Engineer: The target is a delta-60 repeat domain-containing protein from Pseudomonadota, and the binder is a 78-residue minibinder.
Target sequence: MDLTFDPGSAPDNIVYAVAHQPDGKVLIGGLFIRVNGTQRFRIARLNTDGSTDSTFQANVGTASVGPEVYALAVQPDGKVLVGGLFSTVNGVTRISVARLNTDGSLVTTFTS
Starting binder sequence: DYEELREFIRSFQKLVVEKAAEEDLSDGEMKRLFKSTMKEFKKRLKSSDDKNSPVYRAFREEAESKSNLVMQLILESL

Structure prediction before any mutation:
């Protein structure tokens, strides 16, 4: 468990995944519900100064106990790959893996 | 054990996500990679010489307890 961030009131729970973007922003995923006092459920992006990036919002979900985010990667075009224990992303069925746009909206360019 | 199970699943999730990003896999290719990886994981758990392994017991307990329906859904999607 890596809680090495210290932006003053950092994620309020465990961070399992960290991914750095070329522009210096950082994606984090895990078990938290708040980052720097702002409500960000399980996944958030931090600006280079450690503040929470308001331009990225995504919701992972499940029909049971809370979802967990275990893995993140950022693609060169800024899209974000997410892995974890979840059954929905932004209300759409995506089991365990998903791809997000740079603003956290779900990539929906094809069906399974 | 429960923590070992989580780390096991996390390592497979990381493998899929990192490979998909590195090779610029399509969403369909990423889903196929995830499914094949989880099938291999499930196969190795079932064919273990030690069916009493802590990881295998934790996996079965988690899947059967209904305390983690997302894990059940993931297993069922394979």
């Amino acid at each position: 468990m890596d809680l090495t961030f210290d932006p003053g009131s950092a994620p309020d729970n465990i961070v399992y995944a960290v991914a750095h973007q070329p522009d210096g922003k950082v994606l984090i995923g895990g078990l938290f519900i708040r980052v720097n006092g702002t409500q960000r459920f399980r996944i958030a992006r931090l600006n280079t100064d450690g503040s929470t990036d308001s331009t990225f919002q995504a919701n992972v979900g499940t029909a049971s106990v809370g979802p967990e985010v275990y893995a993140l990667a950022v693609q060169p075009d800024g899209k974000v790959l997410v892995g974890g224990l979840f059954s929905t992303v932004n209300g759409v069925t995506r089991i365990s893996v998903a791809r997000l746009n740079t603003d956290g909206s779900l990539v929906t360019t094809f069906t399974s | 054990d429960y923590e070992e199970l989580r780390e096991f699943i996390r390592s497979f999730q990381k493998l899929v996500v990192e490979k998909a990003a590195e090779e610029d896999l399509s969403d369909g290719e990423m889903k196929r990679l995830f499914k094949s990886t989880m099938k291999e994981f499930k196969k190795r758990l079932k064919s273990s010489d030690d069916k009493n392994s802590p990881v295998y017991r934790a996996f079965r307990e988690e899947a059967e307890s209904k305390s983690n329906l997302v894990m059940q859904l993931i297993l069922e999607s394979l």

Analyst: The structures and the binding effects discussed here are all computed; none has been measured.

Engineer: Take the starting design as the current lead. The first swap is F34Y, on the binder's helix 2. How does it fare?

Analyst: It is predicted to leave binding essentially unchanged, so the starting design stays the current lead. F34 lies against the target's S96 and V97, and Y34 covers the same two residues. The ring is kept and only a hydroxyl is added, which probably explains the small effect. Nearby, binder M30 loses its contact with target A98.

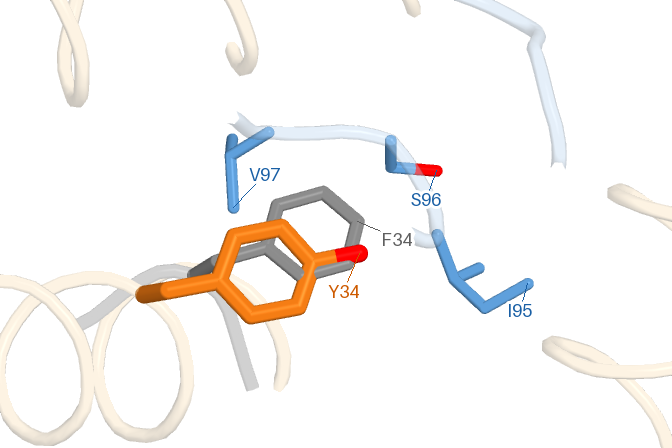
Close-up of F34Y near target I95, S96 and V97, with the old side chain gray, the new one orange and the target blue. Each close-up shows one of several predicted models, with close polar atoms joined by dashes; the text goes by what most predictions agree on, which may be fewer bonds.

Engineer: Next is a double mutant, L25Q + F34W. L25 is in the loop before helix 2. What happens?

Analyst: The pair is predicted to bind far more weakly, and the current lead stays. In the lead, L25 makes a backbone H-bond to target R99, while F34 covers S96 and V97. The mutant has no reliably predicted placement on the target, so there are no new contacts to interpret. Nor can the loss be assigned to either swap.

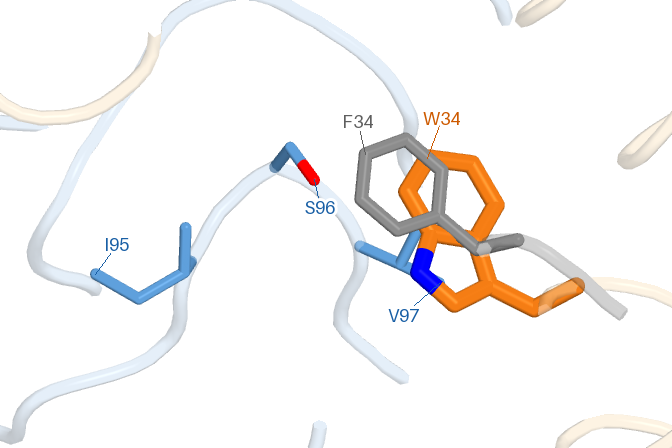
Close-up of F34W near target I95, S96 and V97.

Engineer: What about G28E, which puts an acid near the start of helix 2?

Analyst: In silico it performs on a par with the current lead, which is kept. Neither G28 nor E28 holds a steady contact with the target, which fits the flat result. Elsewhere, binder D27 gains an H-bond to target T109, and binder V70 now touches S87.

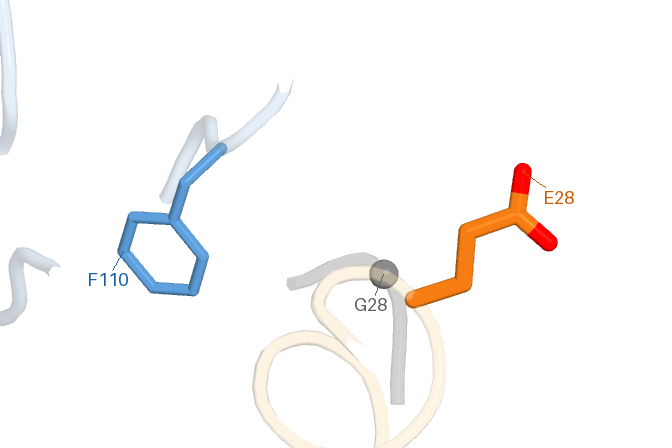
Close-up of G28E near target F110.

Engineer: Now Q13H + S26K. Q13 is on helix 1 and S26 is in the loop before helix 2. Does the pair change anything?

Analyst: No clear change is predicted, and the current lead stays. Q13 touches the target's Y70, G83 and G84 and H-bonds to the backbone of G84. H13 keeps all of that and adds S96. The loop fares less well: S26 and L25 each lose a backbone H-bond to target R99, and binder D24 sits close to D77, a like charge. Gains and losses may offset each other, but the swaps are not separated.

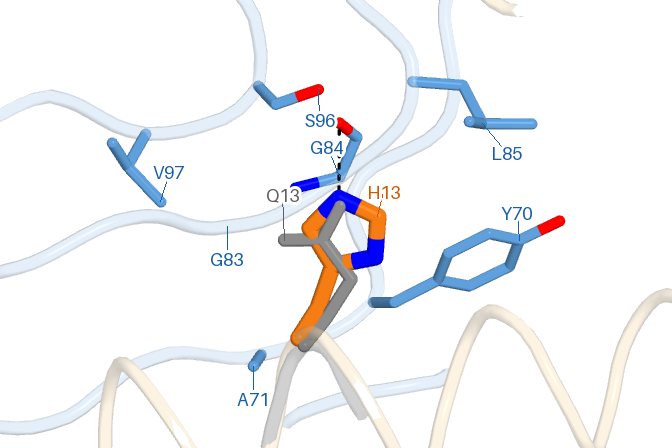
Close-up of Q13H near target Y70, A71, G83, G84, L85, S96 and V97.

Engineer: The same helix 1 position comes up again in Q13I + A21F, with A21 further along that helix. How does this mutant compare?

Analyst: It is predicted to bind far more tightly, and it becomes the current lead. I13 gives up the H-bond to the backbone of G84 but still covers the target's Y70, G83 and G84. A21 makes only marginal contact, whereas F21 lies firmly against A73, V74 and Q75. The added nonpolar surface is a likely reason, though the two swaps come together and their shares are unknown. The gain comes despite lost contacts with Y70 from binder R6 and I9.

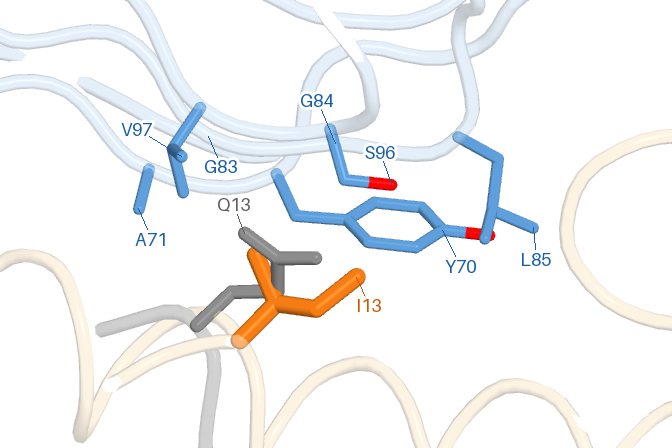
Close-up of Q13I near target Y70, A71, G83, G84, L85, S96 and V97.

Engineer: On that new background, what does R10M do on helix 1?

Analyst: It is predicted to diminish binding, so the current lead stays. R10 rests on two target tyrosines, Y16 and Y70, and M10 still touches both. What disappears is the positive charge, which may suit these electron-rich rings. Some contacts shift elsewhere too, including the loss of L69's backbone H-bond to target S64.

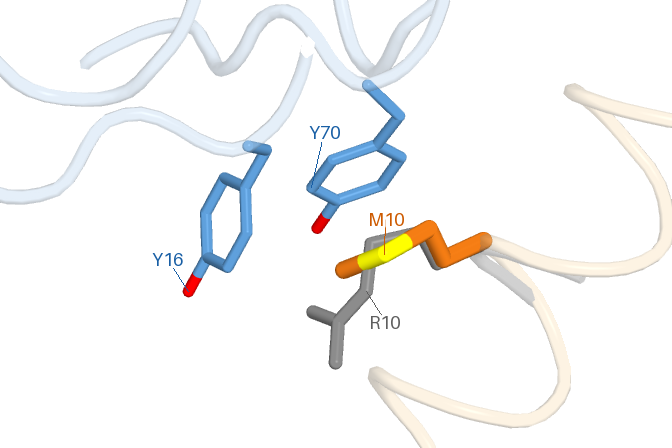
Close-up of R10M near target Y16 and Y70.

Engineer: And K31Q, on helix 2?

Analyst: This mutant underperforms the current lead in silico and is not carried forward. K31 has no steady contact with the target, while Q31 reaches V97 and H-bonds to its backbone. On paper that is a gain, so the local contacts don't explain the result. Away from the swap, binder R6 loses contact with target L85, and L69 loses its backbone H-bond to S64.

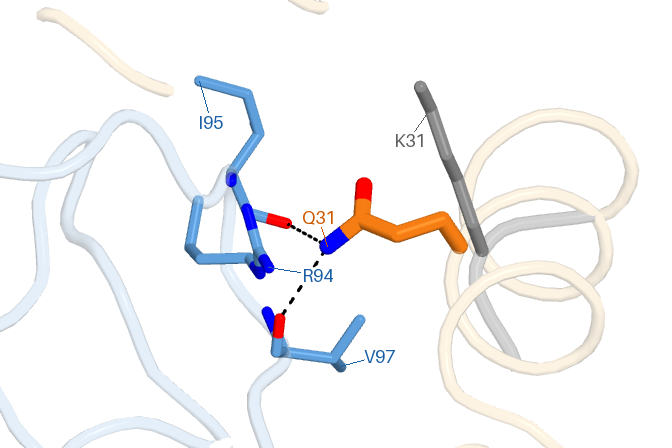
Close-up of K31Q near target R94, I95 and V97.

Engineer: Consider D27T + E62Q. D27 is at the start of helix 2 and E62 is on helix 3. What is the outcome?

Analyst: The pair is predicted to destabilize the complex, and the current lead stays. D27 forms a salt bridge with target R99; T27 keeps only an H-bond to it. Losing the charge pairing is a plausible cause. E62 and Q62 both lack steady target contact, but no mutant here isolates either swap.

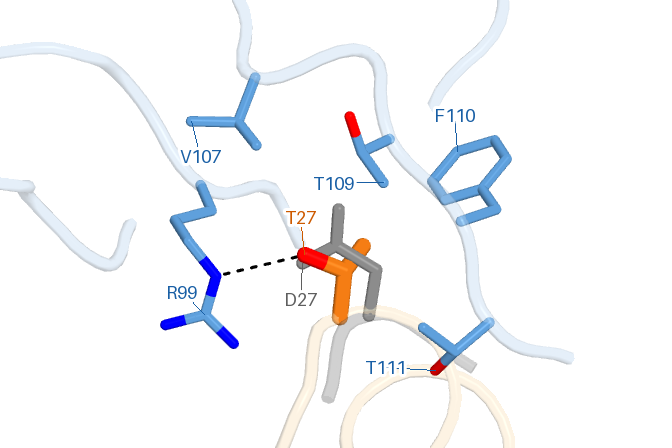
Close-up of D27T near target R99, V107, T109, F110 and T111.

Engineer: F34Y returns, now on the improved background. Is the result the same as before?

Analyst: No, this time it is predicted to bind more weakly, and the current lead is kept. Y34 still covers the target's S96 and V97 and even gains an H-bond to S96. That bond evidently isn't enough to help. Other contacts slip: R6 leaves L85, L73 leaves I95, and L69 loses its backbone H-bond to S64.

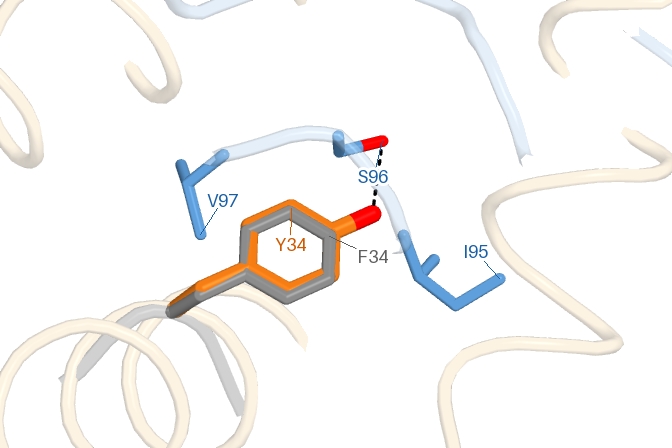
Close-up of F34Y on the later background, near target I95, S96 and V97.

Engineer: Next is K14R + G28E, joining a helix 1 swap to the helix 2 swap seen earlier.

Analyst: Together they are predicted to diminish binding, leaving the current lead in place. K14 lies against target A71; R14 does too, and adds an H-bond to the backbone of Y70. G28 only grazes T111, and E28 has no steady contact. The new H-bond makes the drop hard to explain, and the loss of L69's backbone H-bond to S64 is the only other recorded change.

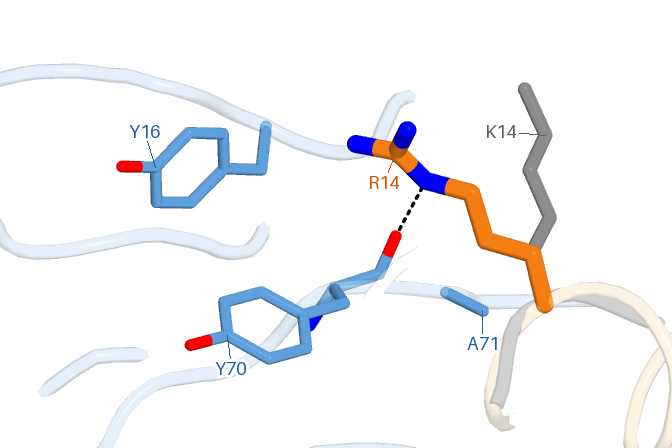
Close-up of K14R near target Y16, Y70 and A71.

Engineer: What about F34W by itself, on this background?

Analyst: It outperforms the current lead in silico and takes its place. F34 touches the target's S96 and V97. W34 keeps both, extends to I95 and adds an H-bond to S96. The larger aromatic surface probably helps, since Y34 also gains the H-bond to S96 without improving the prediction.

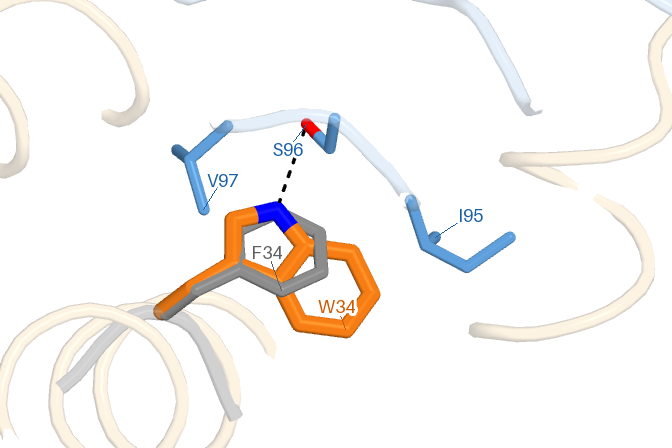
Close-up of F34W on the later background, near target I95, S96 and V97.

Engineer: With W34 in place, how does D27T + L69D do? L69 is on helix 4.

Analyst: The mutant is predicted to bind far more weakly, so the current lead stays. T27 keeps an H-bond to target R99 but loses D27's salt bridge and its H-bond to T109. L69 touches S87 and makes a backbone H-bond to S64. D69 instead H-bonds to S87 and to the backbone of A63. W34 also loses I95 and its H-bond to S96. Replacing a nonpolar side chain with a charged one may add to the damage, but the swaps are not separated.

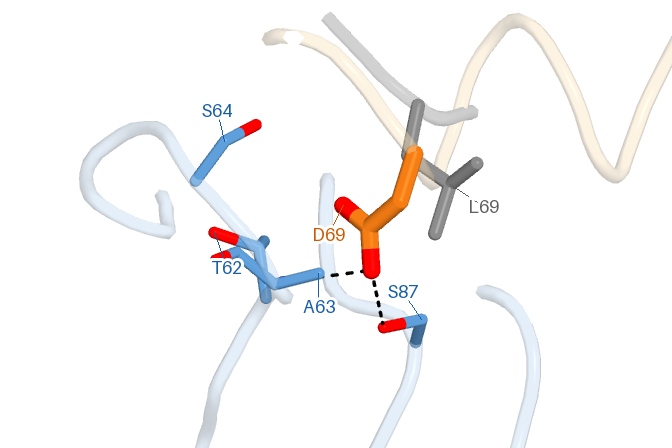
Close-up of L69D near target T62, A63, S64 and S87.

Engineer: R10 is swapped again, this time as R10I. What is the effect?

Analyst: A large loss of binding is predicted, and the current lead is kept. I10 still touches target Y70 and picks up L85, but it no longer reaches Y16. As with M10, the positive charge is gone, and the shorter side chain may make matters worse. W34's H-bond to S96 is lost as well.

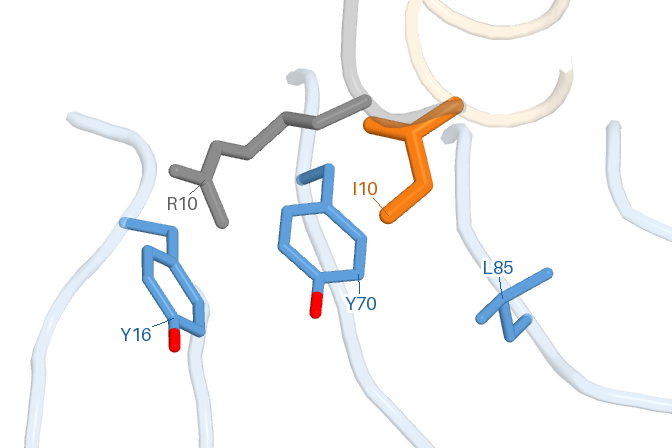
Close-up of R10I near target Y16, Y70 and L85.

Engineer: What about P54S + E62Q, both on helix 3?

Analyst: The pair is predicted to bind more weakly and is not carried forward. Neither position has steady contact with the target before or after, so direct contacts don't explain the result. The recorded changes are at R6, which trades L85 for Y16 and Y70.

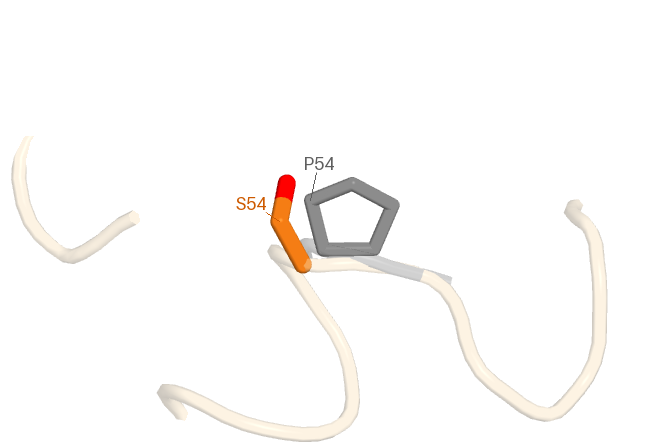
Close-up of P54S, with no target residue close enough to be drawn.

Engineer: Now R6S + D27P, which changes a charged residue on helix 1 and another on helix 2.

Analyst: It falls far behind the current lead in silico, and the lead stays. R6 forms a salt bridge with target E68, and D27 forms one with R99. Neither serine nor proline can replace those charges, a likely contributor. The mutant has no reliably predicted placement, so its own contacts can't be read, and the swaps can't be told apart.

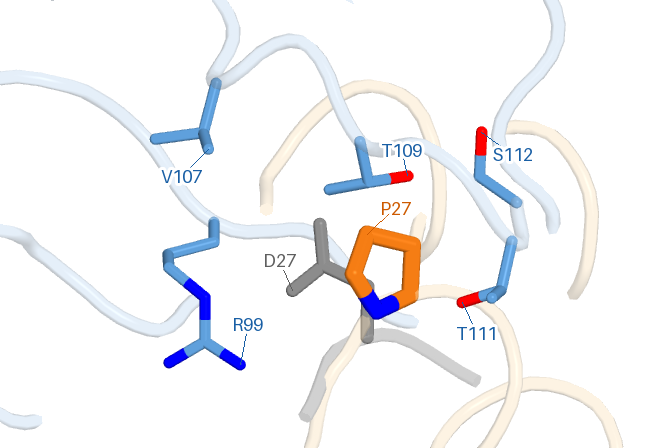
Close-up of D27P laid onto the earlier design's pose, near target R99, V107, T109, T111 and S112.

Engineer: How does W34H do on helix 2?

Analyst: It is predicted to weaken binding greatly, and the current lead stays. H34 still touches the target's S96 and V97 but loses I95 and the H-bond to S96. Its smaller, more polar ring probably covers this patch less well.

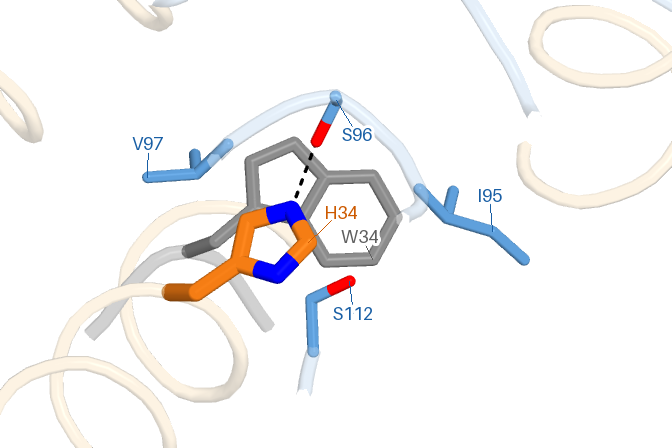
Close-up of W34H near target I95, S96, V97 and S112.

Engineer: And K14R + W34Y?

Analyst: This pair is predicted to destabilize the complex severely, so the current lead holds. Y34 keeps S96, V97 and the H-bond to S96 but loses I95, in line with a need for the larger ring. R14 still touches A71 and gains an H-bond to the backbone of Y16. The swaps' shares stay unresolved.

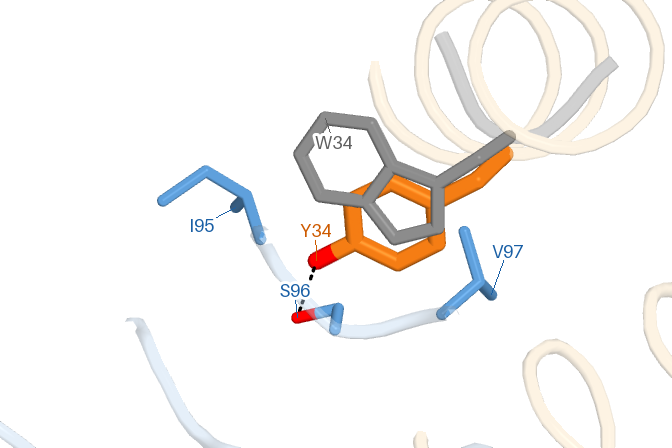
Close-up of W34Y near target I95, S96 and V97.

Engineer: So which design finishes as the overall best?

Analyst: The one carrying Q13I + A21F + F34W, which is predicted to bind far more tightly than the starting design.
Final binder sequence: DYEELREFIRSFIKLVVEKAFEEDLSDGEMKRLWKSTMKEFKKRLKSSDDKNSPVYRAFREEAESKSNLVMQLILESL

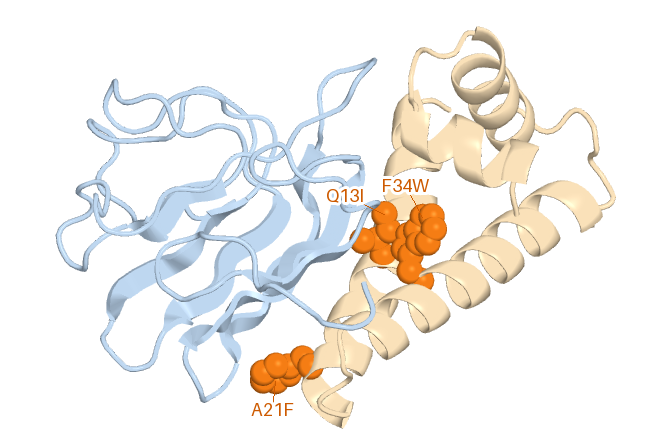
The whole final complex, with the target pale blue, the binder pale orange and the side chains that differ from the start shown as orange spheres.

Engineer: What does this target want from a binder?

Analyst: The predictions favor a largely nonpolar face with charges at a few set points. Position 34 is the clearest case: tryptophan, over I95, S96 and V97, is preferred to phenylalanine, while tyrosine and histidine are poorer choices. Isoleucine at 13 and phenylalanine at 21 are favored as a pair, with their separate worth unknown. Position 10 wants arginine against Y16 and Y70, because both uncharged replacements lose ground.

D27 appears worth keeping for its salt bridge with R99, and R6 for its salt bridge with E68, though each was changed only alongside another residue. The same doubt covers leucine at 69 and lysine at 14. V17, M30, V70 and L73 add nonpolar contacts but were never varied. What to avoid is trading charge or aromatic bulk for a single new H-bond, and assuming that positions without target contact, such as 31, are free to change.